Engineer: The target is a bacterial plasmid stabilization protein: MSCKVRYTLAAKEDLKRLFTFLAEHDIQAAKHARKTIATSIQLLEQFPFTCRKAVSDSACLRELVISFGGAGYVALFEIEDNETVTVLAVRHQREDDYH

The starting binder is an antibody Fv: VH: EVQLVESGGGLVQPGGSLRLSCAASGFDFGYSYMNWVRQAPGKGLEWVGEILAKYRSYTTHYAESVKGRFTISRDDSKNSLYLQMNSLKTEDTAVYYCARLRPQVVDAIPANVPKDPWGQGTTVTVSS VL: DIVMTQTPLSLSVTPGQPASISCKSSQSVLDDDVEIEVNWVLQKPGQSPQRLIYETSNRDSGVPDRFSGSGSGTDFTLKISRVEAEDVGVYYCMQKYRGTTFGQGTKLEIK

Folding the sequences together gives this model.
Amino acid sequence: MSCKVRYTLAAKEDLKRLFTFLAEHDIQAAKHARKTIATSIQLLEQFPFTCRKAVSDSACLRELVISFGGAGYVALFEIEDNETVTVLAVRHQREDDYH
Amino acid sequence: EVQLVESGGGLVQPGGSLRLSCAASGFDFGYSYMNWVRQAPGKGLEWVGEILAKYRSYTTHYAESVKGRFTISRDDSKNSLYLQMNSLKTEDTAVYYCARLRPQVVDAIPANVPKDPWGQGTTVTVSS
Amino acid sequence: DIVMTQTPLSLSVTPGQPASISCKSSQSVLDDDVEIEVNWVLQKPGQSPQRLIYETSNRDSGVPDRFSGSGSGTDFTLKISRVEAEDVGVYYCMQKYRGTTFGQGTKLEIK
């Protein structure tokens, strides 16, 4: 049984922000980063519990680390049940926090 | 057990100030969006404002009726939510609830979504 | 801000009969082509509000299956297939795009 991945509105806005920022510098890198993020998030359909916990005392809040070039991205998500994962936020690895 | 407990309500004169507190337990407060909702006597629910989690930079939003007079803050180390109310008016008389209200998702699919807890409320009376 | 308009504002129902509450939003689509979803909240006499329906049609745990939510675009409906005495209270629709807006409330009474 696989999980369905859904997004908050803010998480979708994060993805647009991250794409736009990188596209201002390198449109081809932005397209590759977007594909890499999408492919990595698809892993949550099968393996959401393999990601690190965002909070040590919560099994449901996790982070997915997404490697890209010399840095990468981090997606914060919540495991809502055995069938559903909700992506709450996405940030660049070098940002202090999500926006 | 999930709990939200408001405190700090009371009687205050127009133009006065009051600070409400909400103590949270039993859920991931630091990752939750927190809200104040009020209900004037005999009236419906009115959203007052929200403060987002740290991962959203503690961003706040307010209803137009309270902008510039009310300030929402939080202290994640104490699992506490606050409402500072200044320049109070008689129309601010209400029961004030704190609540966790989850944001809308883009795909509405069946899930066992955690509940949106509400406190029991604290009463603010603004009168001469 | 998105305005939520409920009808009727008051409803008196014979036990065992159905009830239907309508909620209309002033907008159908949020930024980025996301459609509005509504929650339904019940405030029983002397109690704090509690959520019944989330994301338009999903019942919270412990909510009887006689409650159902539906709708899309700007038109949303809460139905109670057979009203019981415990269902009395005020029903609110609400939306949660960047903030929260409630409908005016619908008071359900037993006649």

Where do they meet?

Analyst: The site spans target strand residues such as R6, Y7, L76 and E78, a helix carrying L9 and D14, and loops including the tail ending at H99. The heavy CDRs make most of the contacts. Every structure and effect here is predicted, and none comes from measurement. Numbering is sequential along each chain.

Engineer: The first round is heavy N112→K, in CDR-H3. What happens?

Analyst: The asparagine's backbone hydrogen-bonds to target D81. The mutation brings a predicted gain and enters the working design. Lysine rests against D81, and its charge probably suits this acidic patch, though no salt bridge appears.

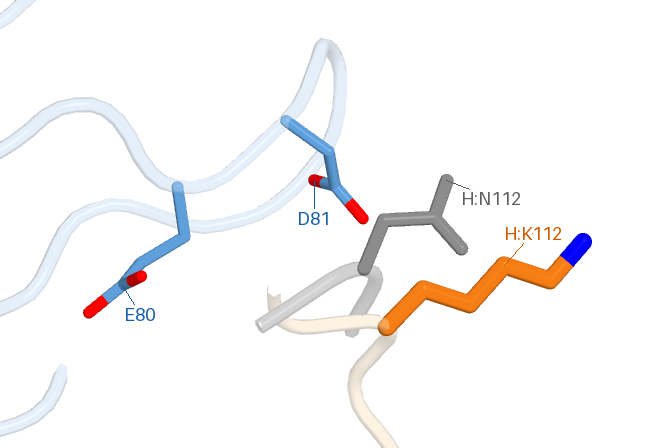
Heavy N112→K near target E80 and D81, with the old side chain gray, the new one orange and target residues blue. In every panel, a dashed line is a polar contact in that particular model; the discussion ignores those that don't recur across predictions.

Engineer: What about heavy R56→Y, in CDR-H2?

Analyst: The arginine forms a salt bridge with target D14 and hydrogen-bonds to the backbone of target A10, L88 and H99. The predicted loss is large, so arginine stays. The variant cannot be placed reliably, probably because tyrosine lacks the charge and the array of hydrogen-bond donors.

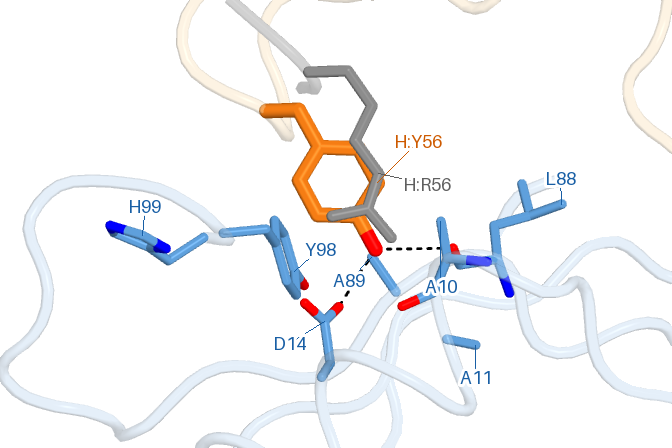
Heavy R56→Y among target A10, D14, L88 and H99.

Engineer: And heavy R56→Q with heavy P110→V?

Analyst: Alongside the arginine's network, the proline in CDR-H3 makes a backbone hydrogen bond to target K4. The predicted effect is strongly negative, and both are dropped. No dependable binding geometry emerges. Shorter, neutral glutamine is a plausible cause, but the valine may contribute.

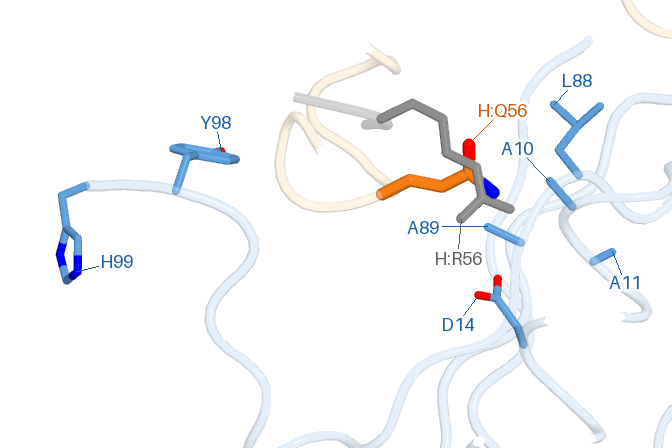
Heavy R56→Q with target A10, D14, L88 and H99.

Engineer: How does light Y97→I fare, in CDR-L3?

Analyst: The tyrosine lies against target L9. The predicted effect is neutral, and the working design stands. Isoleucine also meets L9, suggesting the ring is dispensable. Contacts from light D32 to target K16 and light R98 to target E13 disappear without evident cost.

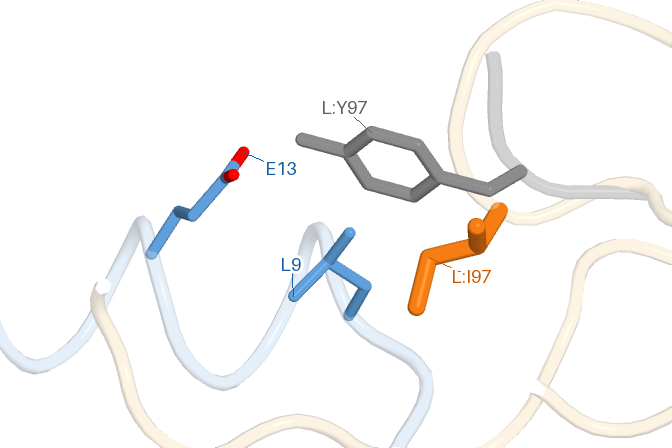
Light Y97→I beside target L9 and E13.

Engineer: Suppose heavy Y31→M comes with heavy V105→Y.

Analyst: The CDR-H1 tyrosine covers target V55, L61 and L76, while the CDR-H3 valine sits against target R6 and Y7. A large predicted loss rules the pair out. The complex becomes uncertain. Losing a ring over the hydrophobic patch or crowding the strand could each be responsible.

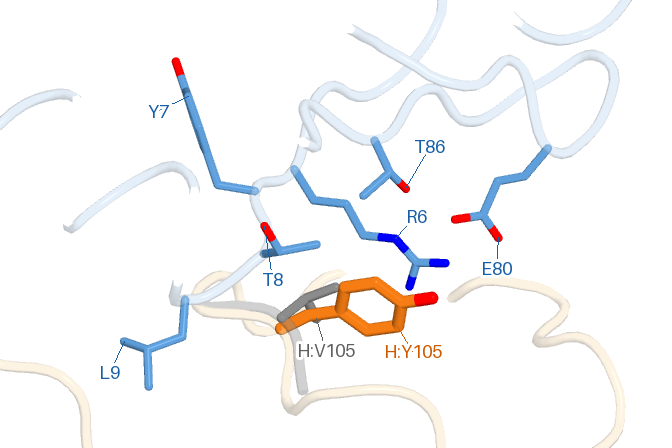
Heavy V105→Y near target R6, Y7, T8 and T86.

Engineer: And heavy V105→I alone?

Analyst: Against valine, which touches target R6 and Y7, there is no clear predicted change, so valine remains. Isoleucine keeps those neighbors and reaches target T8, while the light chain's contacts with target K16 and E13 lapse. A little extra bulk seems tolerable.

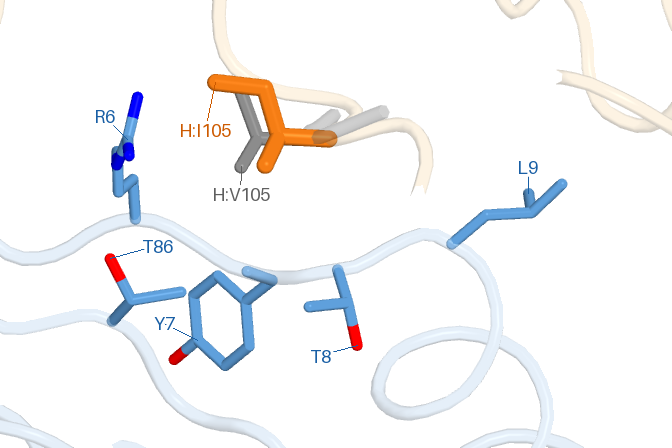
Heavy V105→I alongside target R6, Y7 and T8.

Engineer: What of heavy R56→Y together with light Y97→W?

Analyst: The arginine ties into target D14 and nearby backbone, and the tyrosine meets target L9. The predicted effect is sharply negative, and neither is kept. The binder has no trustworthy placement. Heavy R56→Y did that alone, so this says little about the tryptophan.

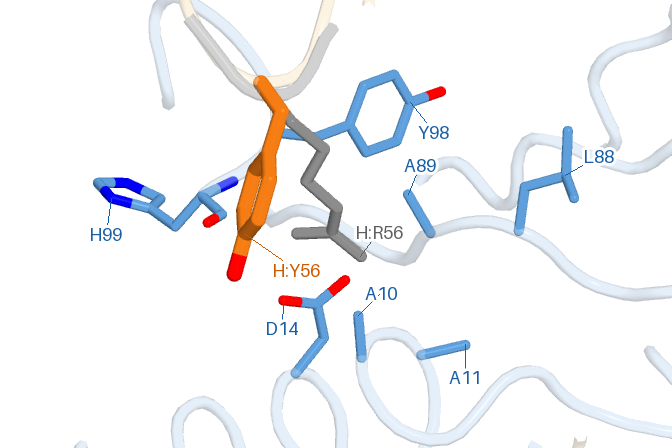
Heavy R56→Y, laid onto the earlier design's pose, near target A10, D14, L88 and H99.

Engineer: What does light Y97→P do?

Analyst: It replaces the ring against target L9. The predicted effect is neutral, leaving the working design unchanged. Proline only grazes L9, and light D32 leaves target K16, so neither contact seems to matter much.

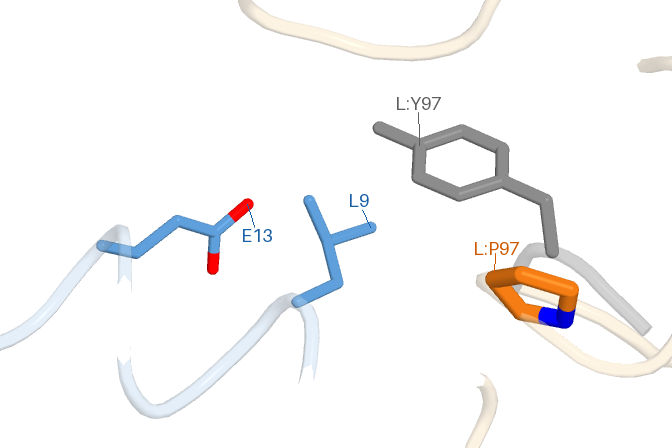
Light Y97→P next to target L9 and E13.

Engineer: Take heavy P114→K with light D32→G.

Analyst: The CDR-H3 proline touches target E80. The CDR-L1 aspartate pairs with target K16 but also lies near the like charge of target E13. This is a predicted gain, and both join the working design. Lysine forms a salt bridge with target E78 and a backbone hydrogen bond to E80, while glycine makes no lasting contact. Better charge matching at either position could explain it.

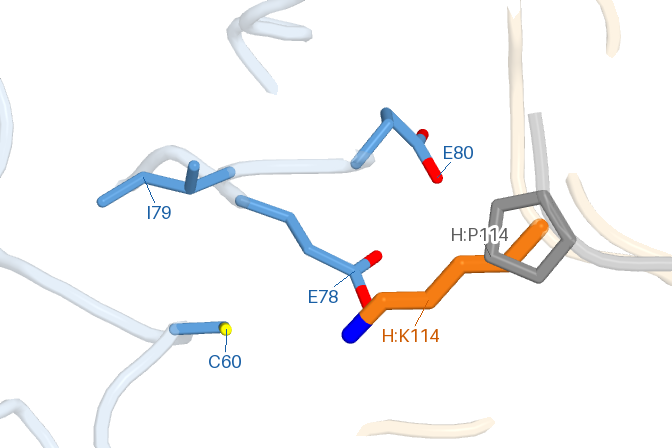
Heavy P114→K near target E78, I79 and E80.

Engineer: How about heavy A53→P with light V29→S?

Analyst: These sit in CDR-H2 and CDR-L1, and neither touches the target consistently. The predicted effect is positive, so both carry forward. The new residues make no steady contact either, leaving the gain unexplained. Proline might stiffen its loop, but that is conjecture, and neither mutation is tested alone.

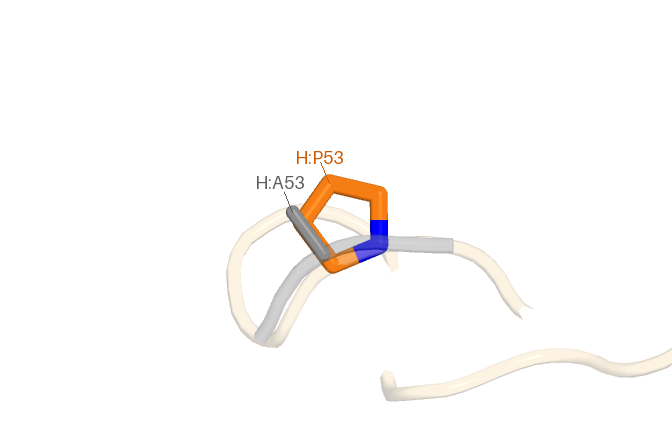
Heavy A53→P, with no target residue close enough to draw.

Engineer: And light Y97→F?

Analyst: In the current working design, the tyrosine only brushes target L9. Neither gain nor loss is predicted, so it stays. Phenylalanine meets L9 more fully, while heavy D28 comes near the like charge of target E78. Light position 97 again looks permissive.

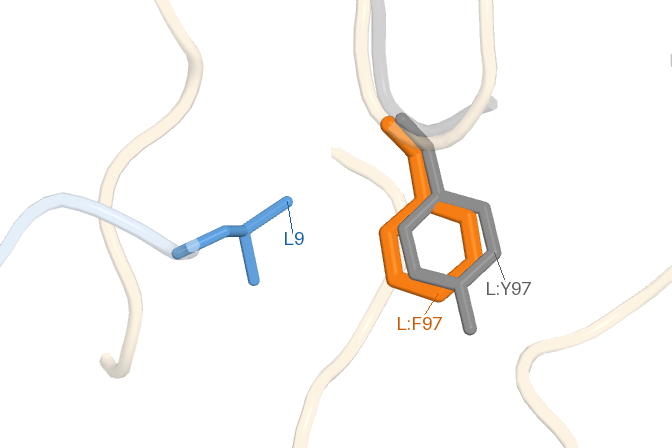
Light Y97→F beside target L9.

Engineer: What happens with heavy V105→W?

Analyst: The valine still nestles against target R6 and Y7. The predicted loss is large, and the mutation is discarded. Tryptophan contacts R6 but trades Y7 for target T86. Hydrogen bonds from heavy D28 to target S58 and heavy P110 to target K4 vanish, as does heavy Y31's contact with target A54. The bulky ring probably shifts the wider interface.

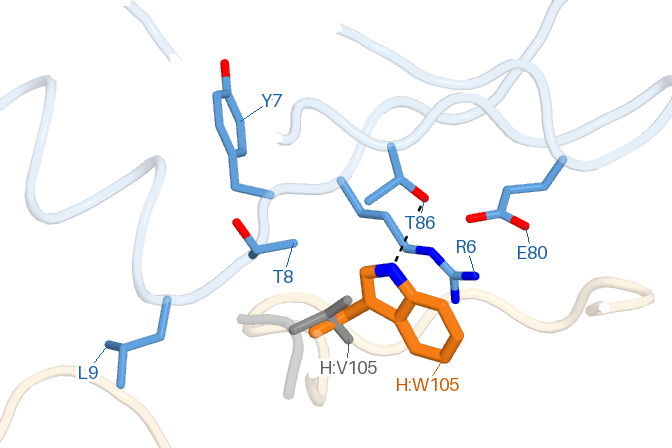
Heavy V105→W among target R6, Y7 and T86.

Engineer: What about heavy K54→R, in CDR-H2?

Analyst: The lysine just skims target D97. The predicted effect is neutral, and lysine is retained. Arginine leans on target H99, and heavy D28 again nears target E78. The arginine forms no salt bridge, which may be why little changes.

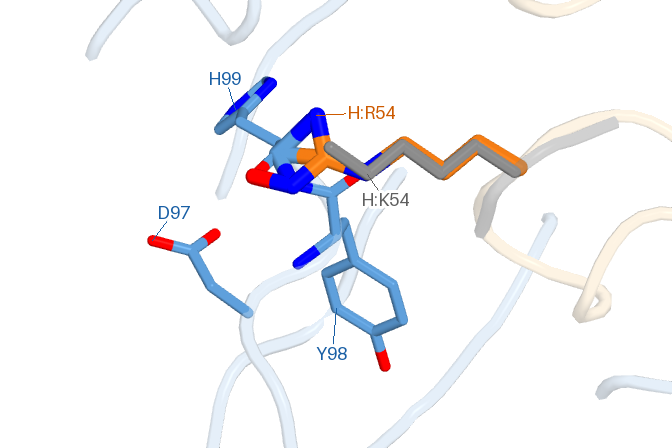
Heavy K54→R by target D97, Y98 and H99.

Engineer: Consider heavy I109→V with heavy K114→Y, both in CDR-H3.

Analyst: The isoleucine lies across target K4 and R6, and the lysine pairs with target E78. The pair is set aside after a large predicted loss. Valine keeps K4 and makes a backbone hydrogen bond to R6, but tyrosine hardly reaches E78. Heavy R102 also loses its bridge to E78, and heavy P110 and V113 lose contacts. Leaving that acid unpaired is a likely cause, though the valine may share the blame.

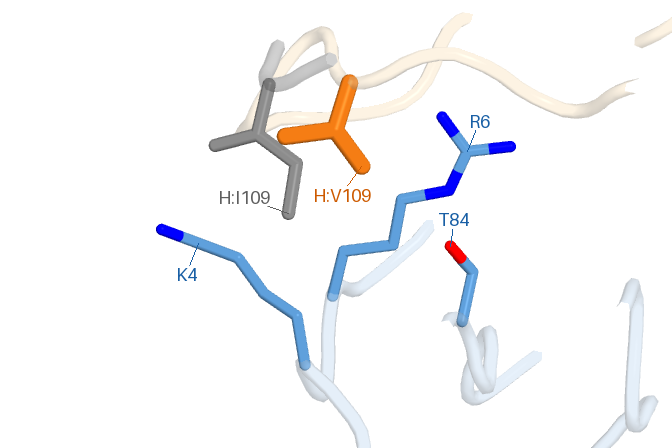
Heavy I109→V near target K4, R6 and T84.

Engineer: And heavy R102→G with heavy A111→Y, in the same loop?

Analyst: The arginine bridges to target E78 and E80, and the alanine touches target T84. The predicted effect is negative, so neither is adopted. Glycine has no stable contact, tyrosine adds target R6, and CDR-H1 loses its hold on target A54, S58 and L61. The added packing apparently cannot offset what is lost.

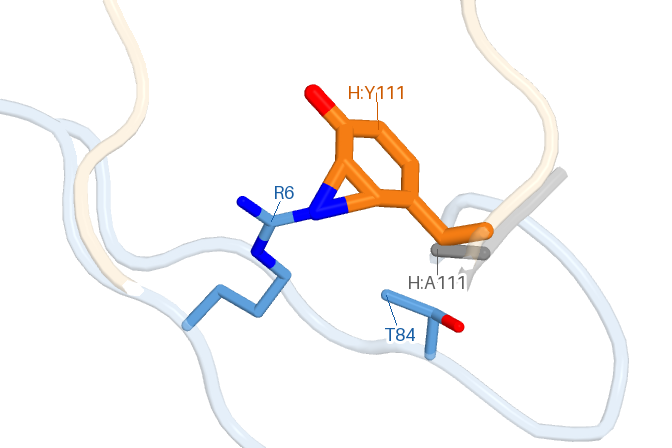
Heavy A111→Y with target R6 and T84.

Engineer: How do heavy D28→L and heavy V105→Q fare together?

Analyst: The CDR-H1 aspartate hydrogen-bonds to target S58 and touches target L61, close to the like charge of target D57. The valine meets target R6 and Y7. A large loss is predicted, and the working design holds. Leucine touches S58 and L61 without the hydrogen bond. Glutamine hydrogen-bonds to R6 but trades Y7 for target T86, as tryptophan did. Either change could be costly.

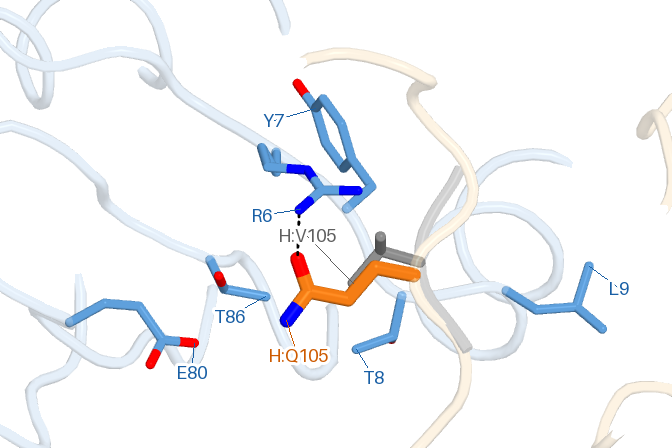
Heavy V105→Q near target R6, Y7 and T86.

Engineer: What about heavy V105→D with light V34→T?

Analyst: The heavy valine contacts target R6 and Y7, and the light one, in CDR-L1, contacts target L9. This round gives a predicted loss, so both valines stay. Aspartate gains a salt bridge with R6, but threonine lets go of L9. Heavy Q104 loses its backbone bond to L9, and heavy R102 its bridge to target E78. The new charge pair seems insufficient compensation, though the two mutations cannot be separated.

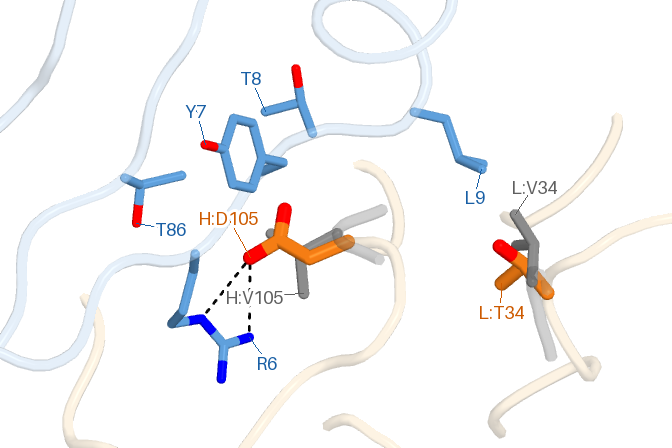
Heavy V105→D and light V34→T with target R6, Y7 and L9.

Engineer: Which design comes out best overall?

Analyst: The one carrying heavy A53→P, N112→K and P114→K with light V29→S and D32→G. It shows a large predicted gain over the start, with a confidently modelled interface: VH: EVQLVESGGGLVQPGGSLRLSCAASGFDFGYSYMNWVRQAPGKGLEWVGEILPKYRSYTTHYAESVKGRFTISRDDSKNSLYLQMNSLKTEDTAVYYCARLRPQVVDAIPAKVKKDPWGQGTTVTVSS VL: DIVMTQTPLSLSVTPGQPASISCKSSQSSLDGDVEIEVNWVLQKPGQSPQRLIYETSNRDSGVPDRFSGSGSGTDFTLKISRVEAEDVGVYYCMQKYRGTTFGQGTKLEIK

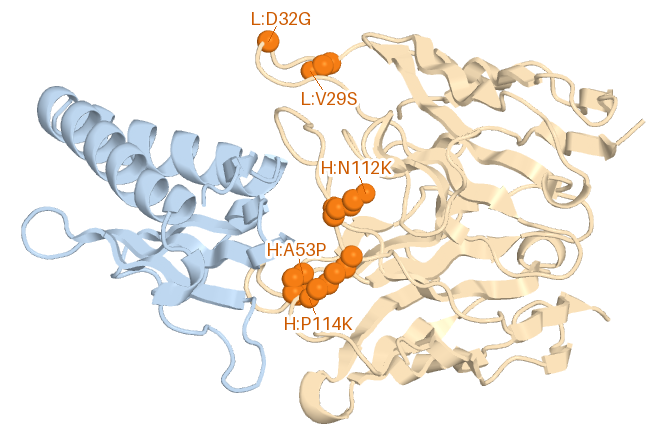
The whole final complex, with the target pale blue, the binder pale orange and side chains that differ from the start as orange spheres.

Engineer: So what does this target want from a binder?

Analyst: The predictions favor arginine at heavy 56, joining target D14 and the surrounding backbone. Heavy Y31 and Y55 cover the hydrophobic surface around target L76, although neither is tested alone. Heavy Q104 and V106 pair backbone to backbone with target L9 and Y7, and between them heavy 105 suits a modest aliphatic side chain, valine or isoleucine.

They also favor positive charge at heavy 102, 112 and 114, facing target E78, E80 and D81, though only the mutation at 112 is isolated. Light V34 supplies nonpolar contact with target L9, and light E55 pairs with target R6. Light 97 accepts isoleucine, proline or phenylalanine, and heavy 54 accepts arginine.

They argue against replacing heavy R56, putting a large ring at heavy 105 and, less certainly, making that position polar or removing positive charge opposite target E78.